# Reading a nanobody interface, one side chain at a time

The target is a plasmid stabilization system protein from Methanospirillum, possibly a single domain of it: MYTLHYSNHAKRALKNLDHQVGKRIYQILESIKENPRAHIEEMKRPKGAEILYKYRIGEYRVIMSLYDNELVVLVIDIGPRRIIYKKYGGKG

The starting binder is a nanobody: QVQLQESGGGLVQAGGSLRLSCAASGNTFSDKSMGWYRQAPGKEREFVAAIYDSGLTRYADSVKGRFTISRDNAKNTVYLQMNSLKPEDTAVYYCASDFGSYWGQGTQVTVSS

Co-folded model of the target and the binder:
Amino acid sequence: MYTLHYSNHAKRALKNLDHQVGKRIYQILESIKENPRAHIEEMKRPKGAEILYKYRIGEYRVIMSLYDNELVVLVIDIGPRRIIYKKYGGKG
Amino acid sequence: QVQLQESGGGLVQAGGSLRLSCAASGNTFSDKSMGWYRQAPGKEREFVAAIYDSGLTRYADSVKGRFTISRDNAKNTVYLQMNSLKPEDTAVYYCASDFGSYWGQGTQVTVSS
């Protein structure tokens, strides 16, 4: 089972969401710890960059990295779809 | 955009120590993940160490116990303390930010036997 780590940025992002939305996102992320790779999508990245993943929750996106040897999911960012794609690129 | 400048590389004898520094430009350094990678001649670039905004650190197995990553957010700088150096640590060392989105020019580390 993976352990979830939240970056300080992701913690602030989650706290700044509407309370019910933030609670739902938190509960969903806790549920994917058993098999996080089943539902995430690999993001397009510059050559040589670390692989990042996105997870879709309604109109929100969760950006994460996975470290299989350590069994860690690092939650990097959380936000509305449009804001996340502005930061990380792509259409979606 | 982030600009990264490595320093501290050089020639050192096996068993010696070096400290690499990476100065980062740009805002919100404290929110950034920082890391070190290295590339020996004829080999692919490999992960060495990372430090995240939460304080979490990760190390490649080959350097655990010998290398220490740290950061000084007031100076926008990340460090790699390399102890007990071996010839196989010889490589160009790269500072990277934002999970490898931005890279410095690299600094050469050569460990002689």
């Amino acid at each position: 089972m993976y352990t979830l780590h939240y970056s300080n940025h992701a913690k602030r992002a989650l706290k700044n969401l509407d309370h019910q939305v933030g609670k739902r996102i938190y509960q969903i992320l806790e549920s994917i710890k058993e098999n996080p790779r089943a539902h995430i999508e690999e993001m397009k990245r510059p050559k040589g960059a670390e692989i990042l993943y996105k997870y879709r929750i309604g109109e929100y996106r969760v950006i994460m990295s996975l470290y299989d040897n350590e069994l860690v999911v690092l939650v990097i960012d959380i936000g509305p779809r449009r804001i996340i794609y502005k930061k990380y690129g792509g259409k979606g | 955009q982030v600009q990264l400048q490595e320093s501290g590389g050089g020639l050192v004898q096996a068993g010696g120590s070096l400290r690499l520094s990476c100065a980062a430009s740009g805002n919100t350094f404290s929110d950034k993940s920082m890391g070190w990678y290295r590339q020996a001649p004829g080999k692919e670039r490999e992960f060495v160490a990372a430090i995240y905004d939460s304080g979490l650190t990760r190390y490649a197995d080959s350097v655990k116990g010998r290398f220490t990553i740290s950061r000084d957010n007031a100076k926008n700088t990340v460090y790699l303390q390399m102890n007990s150096l071996k010839p196989e640590d010889t490589a160009v060392y790269y500072c990277a930010s934002d999970f490898g989105s931005y890279w410095g020019q690299g600094t050469q580390v050569t460990v002689s036997s």

Numbering runs sequentially along each chain, with no antibody scheme. The binder's CDR2 loop lies against target strand residues His5, Tyr67 and Leu74 and reaches Asn8 and His9 on a helix. CDR3 meets the target's Arg45–Glu50 loop and a hydrophobic patch of Leu52, Leu74 and Ile76, while Asp31 in CDR1 pairs with target Arg12.

All structures and outcomes here are computed, so real binding may differ. Each variant is built on the best design so far and compared with it.

## Around the rim

The way I see it, Ser101Pro is a large predicted loss for binding. The binder's Ser101 hydrogen-bonds to target Arg45, whereas the variant finds no reliable pose. Proline removes the hydroxyl and constrains the backbone, and either could unsettle CDR3.

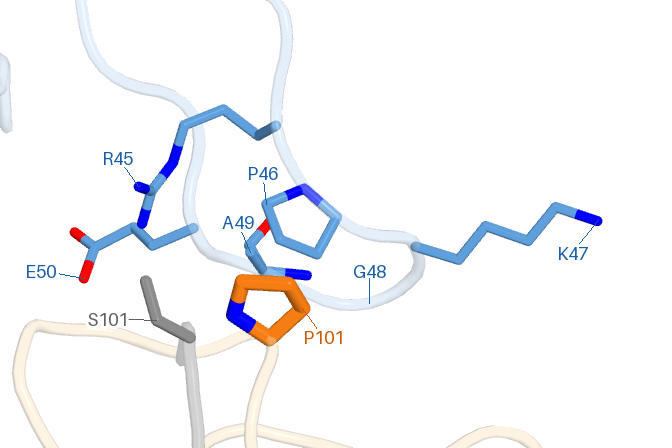
Ser101Pro laid onto the earlier pose near target Arg45 and Glu50, with the old side chain gray, the new one orange and target residues blue. Each close-up shows one of several predicted models, with close polar atoms joined by dashes; the text counts only contacts that most of the models share.

Arg58Glu renders the binder far less sticky in the model. Arg58, in CDR2, rests on target Tyr67 and forms a salt bridge with Glu70. Reversing the charge probably turns attraction into repulsion, and no convincing complex emerges.

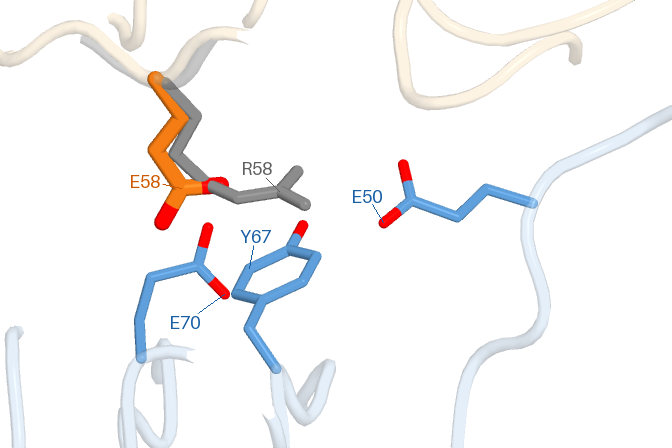
Arg58Glu laid onto the earlier pose beside target Glu50, Tyr67 and Glu70.

The predicted binding outcome for Leu56Phe is a gain. This CDR2 leucine touches target His5, and phenylalanine keeps that contact while also reaching Val72. The broader ring seems to cover the strand surface better, and Phe56 is carried forward.

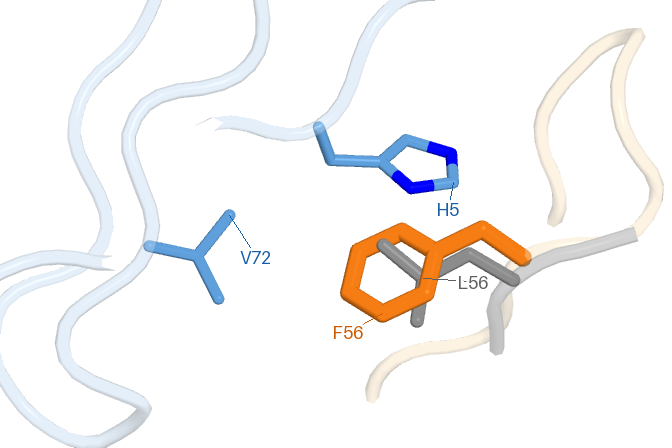
Leu56Phe with target His5 and Val72.

## CDR3 and the hydrophobic patch

The modelled interaction of the Gly100Asp variant loses a great deal of strength. The binder's Gly100 only grazes target Arg45, Ala49 and Glu50, yet aspartate leaves the docking uncertain. It may crowd the loop, repel Glu50 or disfavor a turn that suits glycine.

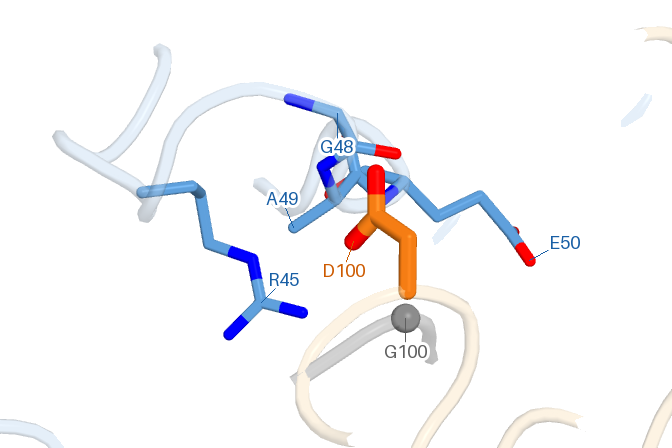
Gly100Asp laid onto the earlier pose near target Arg45, Ala49 and Glu50.

I read Phe99Lys as a large predicted loss. The binder's Phe99 nestles against target Glu50, Leu52, Leu74 and Ile76, while its backbone hydrogen-bonds to Arg45 and Glu50. Lysine gives no dependable pose, plausibly because burying a charge in this greasy patch is costly.

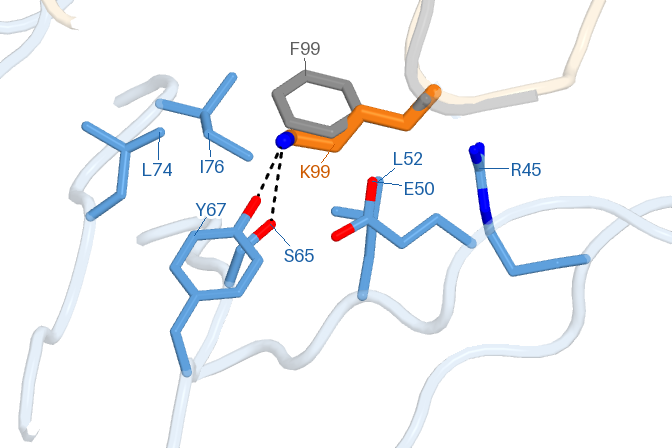
Phe99Lys among target Glu50, Leu52, Leu74 and Ile76.

Phe99Tyr leaves the binder about as sticky as before in the prediction. Tyrosine preserves the packing and backbone bonds, though binder Ser54 loses its hydrogen bond to target His5. The extra hydroxyl appears tolerated but brings no benefit, so Phe99 stays.

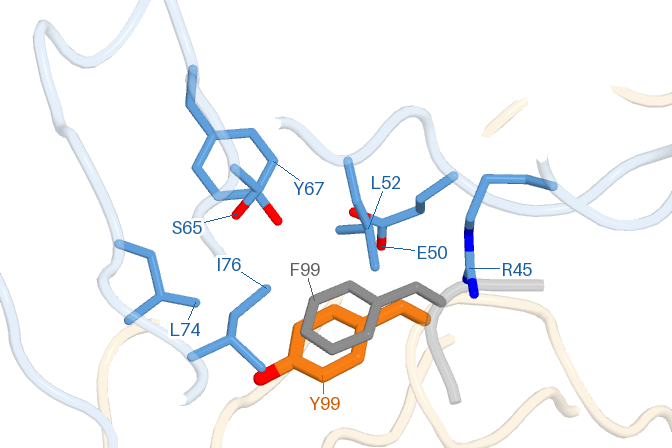
Phe99Tyr among target Glu50, Leu52, Leu74 and Ile76.

For Phe99Leu, the computed binding outcome is a loss. Leucine keeps the backbone bonds and most of the packing but no longer reaches target Leu74. Together, these substitutions suggest that the patch favors something aromatic in size as well as hydrophobic.

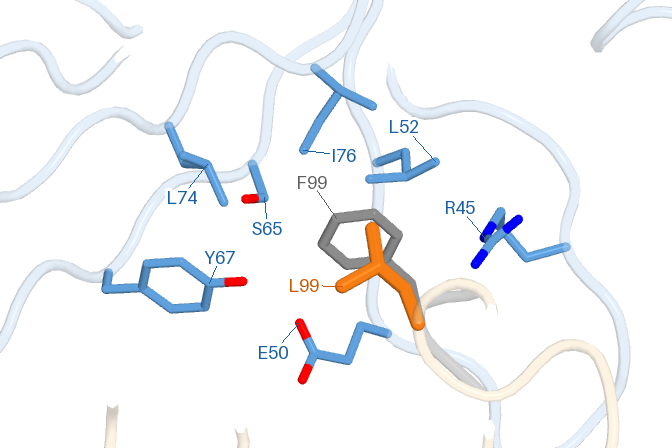
Leu99 in place of Phe99, near target Leu52, Leu74 and Ile76.

## CDR2 along the strands and helix

The Arg58Leu variant's predicted interaction weakens sharply. The binder's arginine lies against target Tyr67 and Glu70 and pairs with the latter's charge. With leucine, the model cannot settle on a pose. Since a neutral side chain fares badly too, the positive charge itself probably matters.

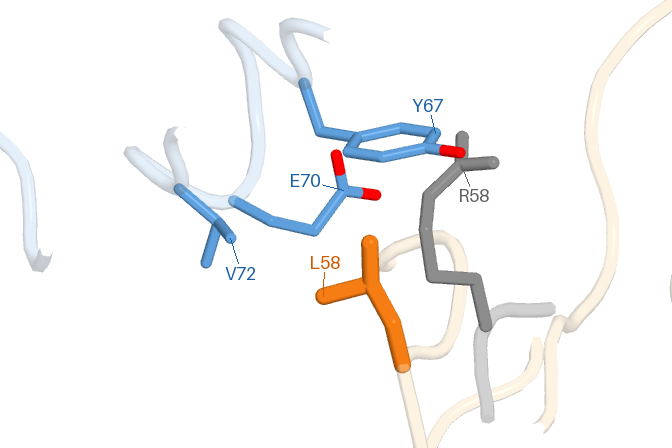
Arg58Leu near target Tyr67, Glu70 and Val72.

To my eye, Asp53Thr is a non-event for predicted binding. The binder's Asp53 touches target Ser7 and Asn8 and hydrogen-bonds to the backbone of Asn8 and His9. Threonine retains only packing and a hydrogen bond at Asn8, and the contacts don't explain why that costs so little. Asp53 remains.

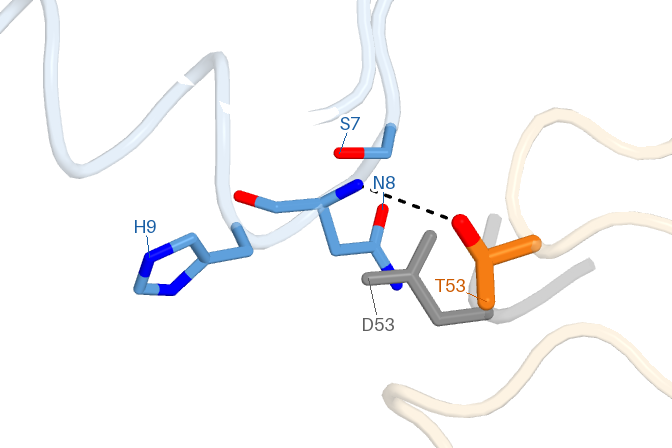
Asp53Thr beside target Ser7, Asn8 and His9.

Phe56Asp is expected to make the binder much less sticky. The ring covering target His5 and Val72 gives way to a short, charged group, and no trustworthy pose results. This fits a position that rewards nonpolar coverage.

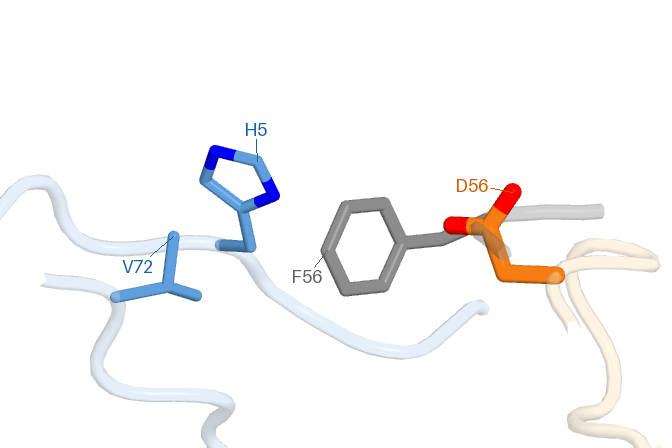
Phe56Asp next to target His5 and Val72.

The modelled binding outcome for Tyr52Trp is a loss. The binder's Tyr52 sits against target Tyr67 and Leu74 and hydrogen-bonds to Tyr67. Tryptophan keeps the packing but drops that bond, and the bond from binder Ser54 to target His5 also disappears. The missing hydroxyl or the added bulk could be responsible.

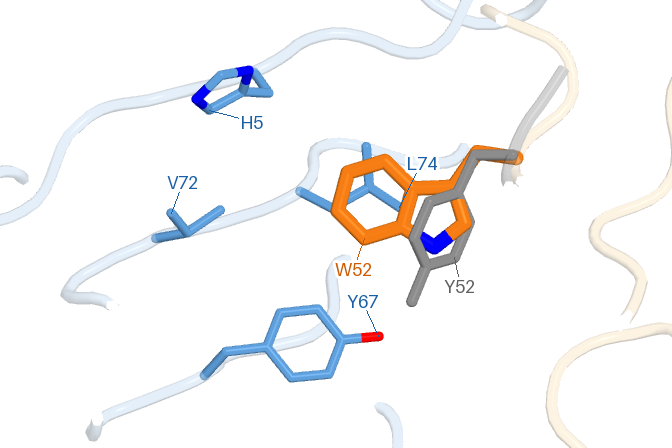
Tyr52Trp among target His5, Tyr67, Val72 and Leu74.

With Ser54Asn and Thr57Gln together, the predicted interaction gains strength. The binder's Ser54 touches and hydrogen-bonds to target His5, while Asn54 instead bonds to the Tyr6 backbone and leans on Ser7. Neither residue at binder position 57 makes steady contact here. An amide suits exposed backbone, but the two mutations aren't tested separately, so they share the credit and both carry forward.

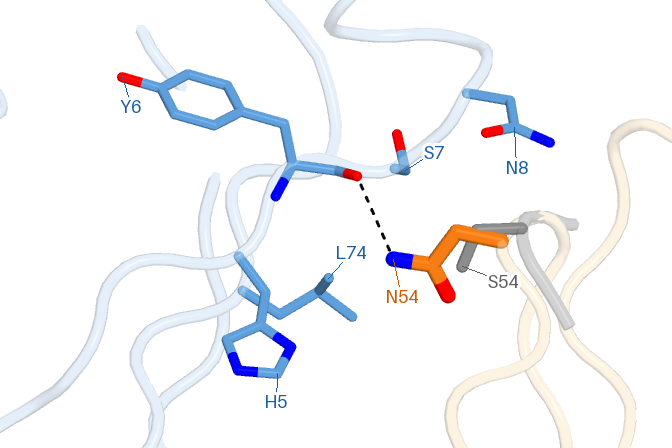
Ser54Asn, from the variant that also has Thr57Gln, near target His5, Tyr6 and Ser7.

## Between the target's Glu50 and Tyr67

As I see it, Ala50Asn is a predicted gain. The binder's Ala50, in CDR2, has no lasting contact, but asparagine touches and hydrogen-bonds to target Glu50. The pose also shifts, bringing in the binder's framework: Glu44 meets target Lys47, and Phe47 rests on target Glu50 and forms a backbone-to-backbone bond with Gly48.

In exchange, binder Tyr52 lets go of target Tyr67, and Asp53 leaves Ser7. The benefit may come from this whole rearrangement, and Asn50 joins the best design so far.

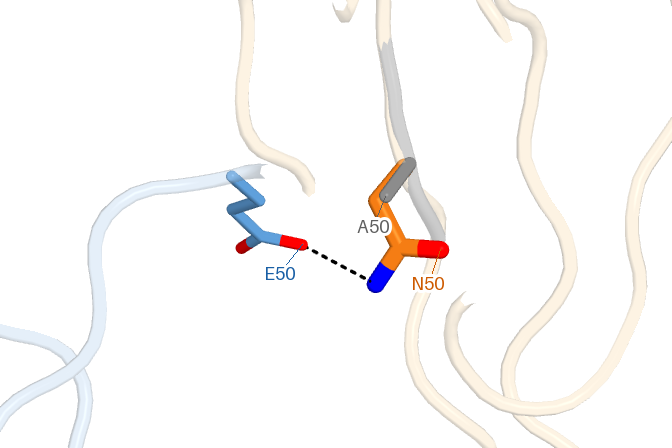
Ala50Asn beside target Glu50, with the old binder laid onto the new pose.

Arg58Lys makes the binder stickier in the model. In the shifted pose, binder Arg58 touches target Glu50 and Tyr67 and hydrogen-bonds to Ser65 and the Leu66 backbone. Lysine keeps only the Leu66 bond and Tyr67 packing, and binder Phe56 slips off Val72. The contacts don't account for the gain, though a slimmer positive side chain may fit more easily. Lys58 is kept.

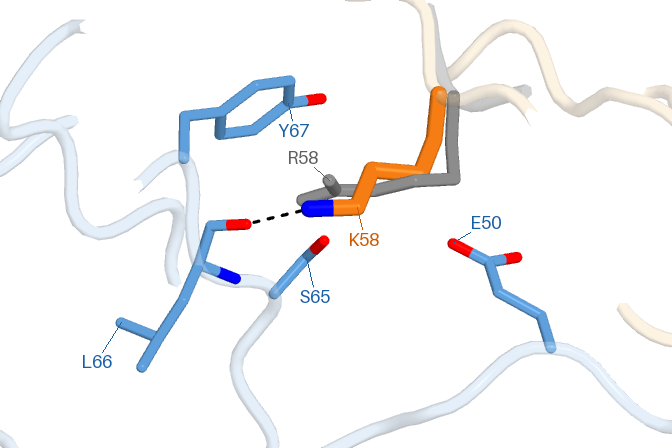
Arg58Lys among target Glu50, Ser65, Leu66 and Tyr67.

For Tyr52Leu with Lys58Arg, the predicted binding outcome is a large loss. The binder's Tyr52 now hydrogen-bonds to target Glu50 and Ser65 and covers Leu74 and Ile76, while leucine manages only Leu74. Arg58 stays on Tyr67 but trades the Leu66 bond for a salt bridge to Glu50.

The pose moves again. Binder Tyr37 gains contact with target Glu50 and Asp98 with Arg45, but the framework's hold on Lys47 and Gly48 is lost, as is Asn54's contact with Ser7. Neither mutation can be blamed alone.

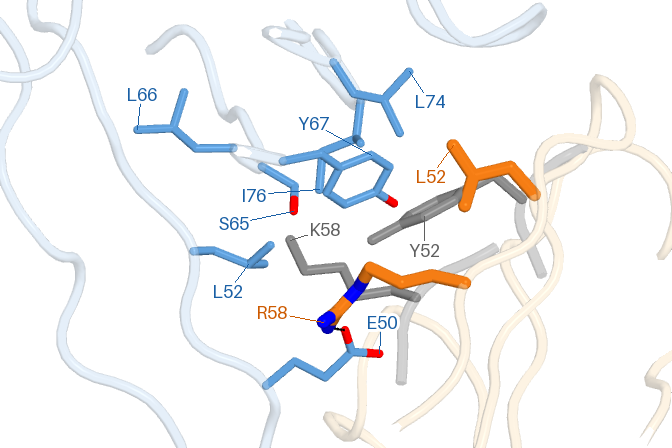
Tyr52Leu and Lys58Arg among target Glu50, Ser65, Leu66, Tyr67, Leu74 and Ile76.

With Asn54Ser and Lys58Arg, the computed interaction loses much of its strength. These reversions replace the binder residues that bond to the target backbone at Tyr6 and Leu66, and no credible pose remains. Both old residues appear in well-defined earlier complexes, so their effect probably depends on their surroundings.

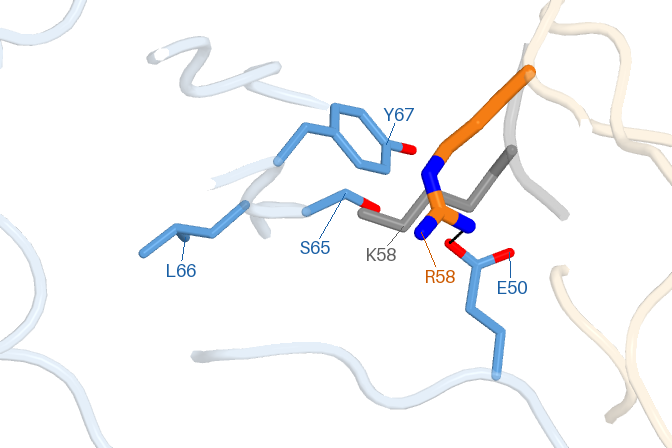
Lys58Arg, from the variant that also has Asn54Ser, near target Glu50, Ser65, Leu66 and Tyr67.

## What the target favors

The best design overall carries Ala50Asn, Ser54Asn, Leu56Phe, Thr57Gln and Arg58Lys: QVQLQESGGGLVQAGGSLRLSCAASGNTFSDKSMGWYRQAPGKEREFVANIYDNGFQKYADSVKGRFTISRDNAKNTVYLQMNSLKPEDTAVYYCASDFGSYWGQGTQVTVSS

Its interface is modelled with confidence, and it is predicted to bind far better than the start.

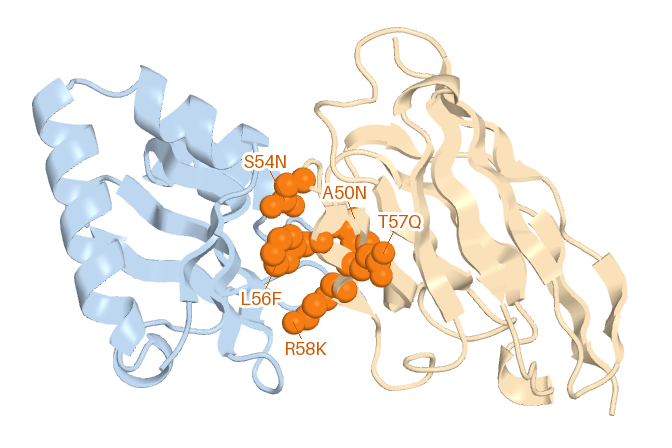
The final complex, with the target pale blue, the binder pale orange and side chains that differ from the start as orange spheres.

The predictions favor aromatic rings over the target's hydrophobic surface. In the final complex, binder Phe99 covers Leu52, Ile76 and Tyr88, and Phe56 covers His5, Tyr67 and Leu74. Binder Tyr52 combines packing with hydrogen bonds to Glu50 and Ser65.

Around these, they favor polar groups that engage the target's backbone: binder Asp53 at Asn8 and His9, Asn54 at Tyr6, and a positive residue at 58, preferably lysine, at Leu66. Asparagine at binder position 50 is favored too, apparently for the pose that brings the framework against the target's loop, since it has no steady contact in the final model. Binder Asp31 and Asp98 add salt bridges to target Arg12 and Lys87, though neither is varied here.

The predictions argue against charge at binder positions 56 and 99, a smaller hydrophobic residue at 99, tryptophan at 52, and glutamate or leucine at 58. In CDR3, they also favor keeping Gly100 and Ser101 over aspartate and proline.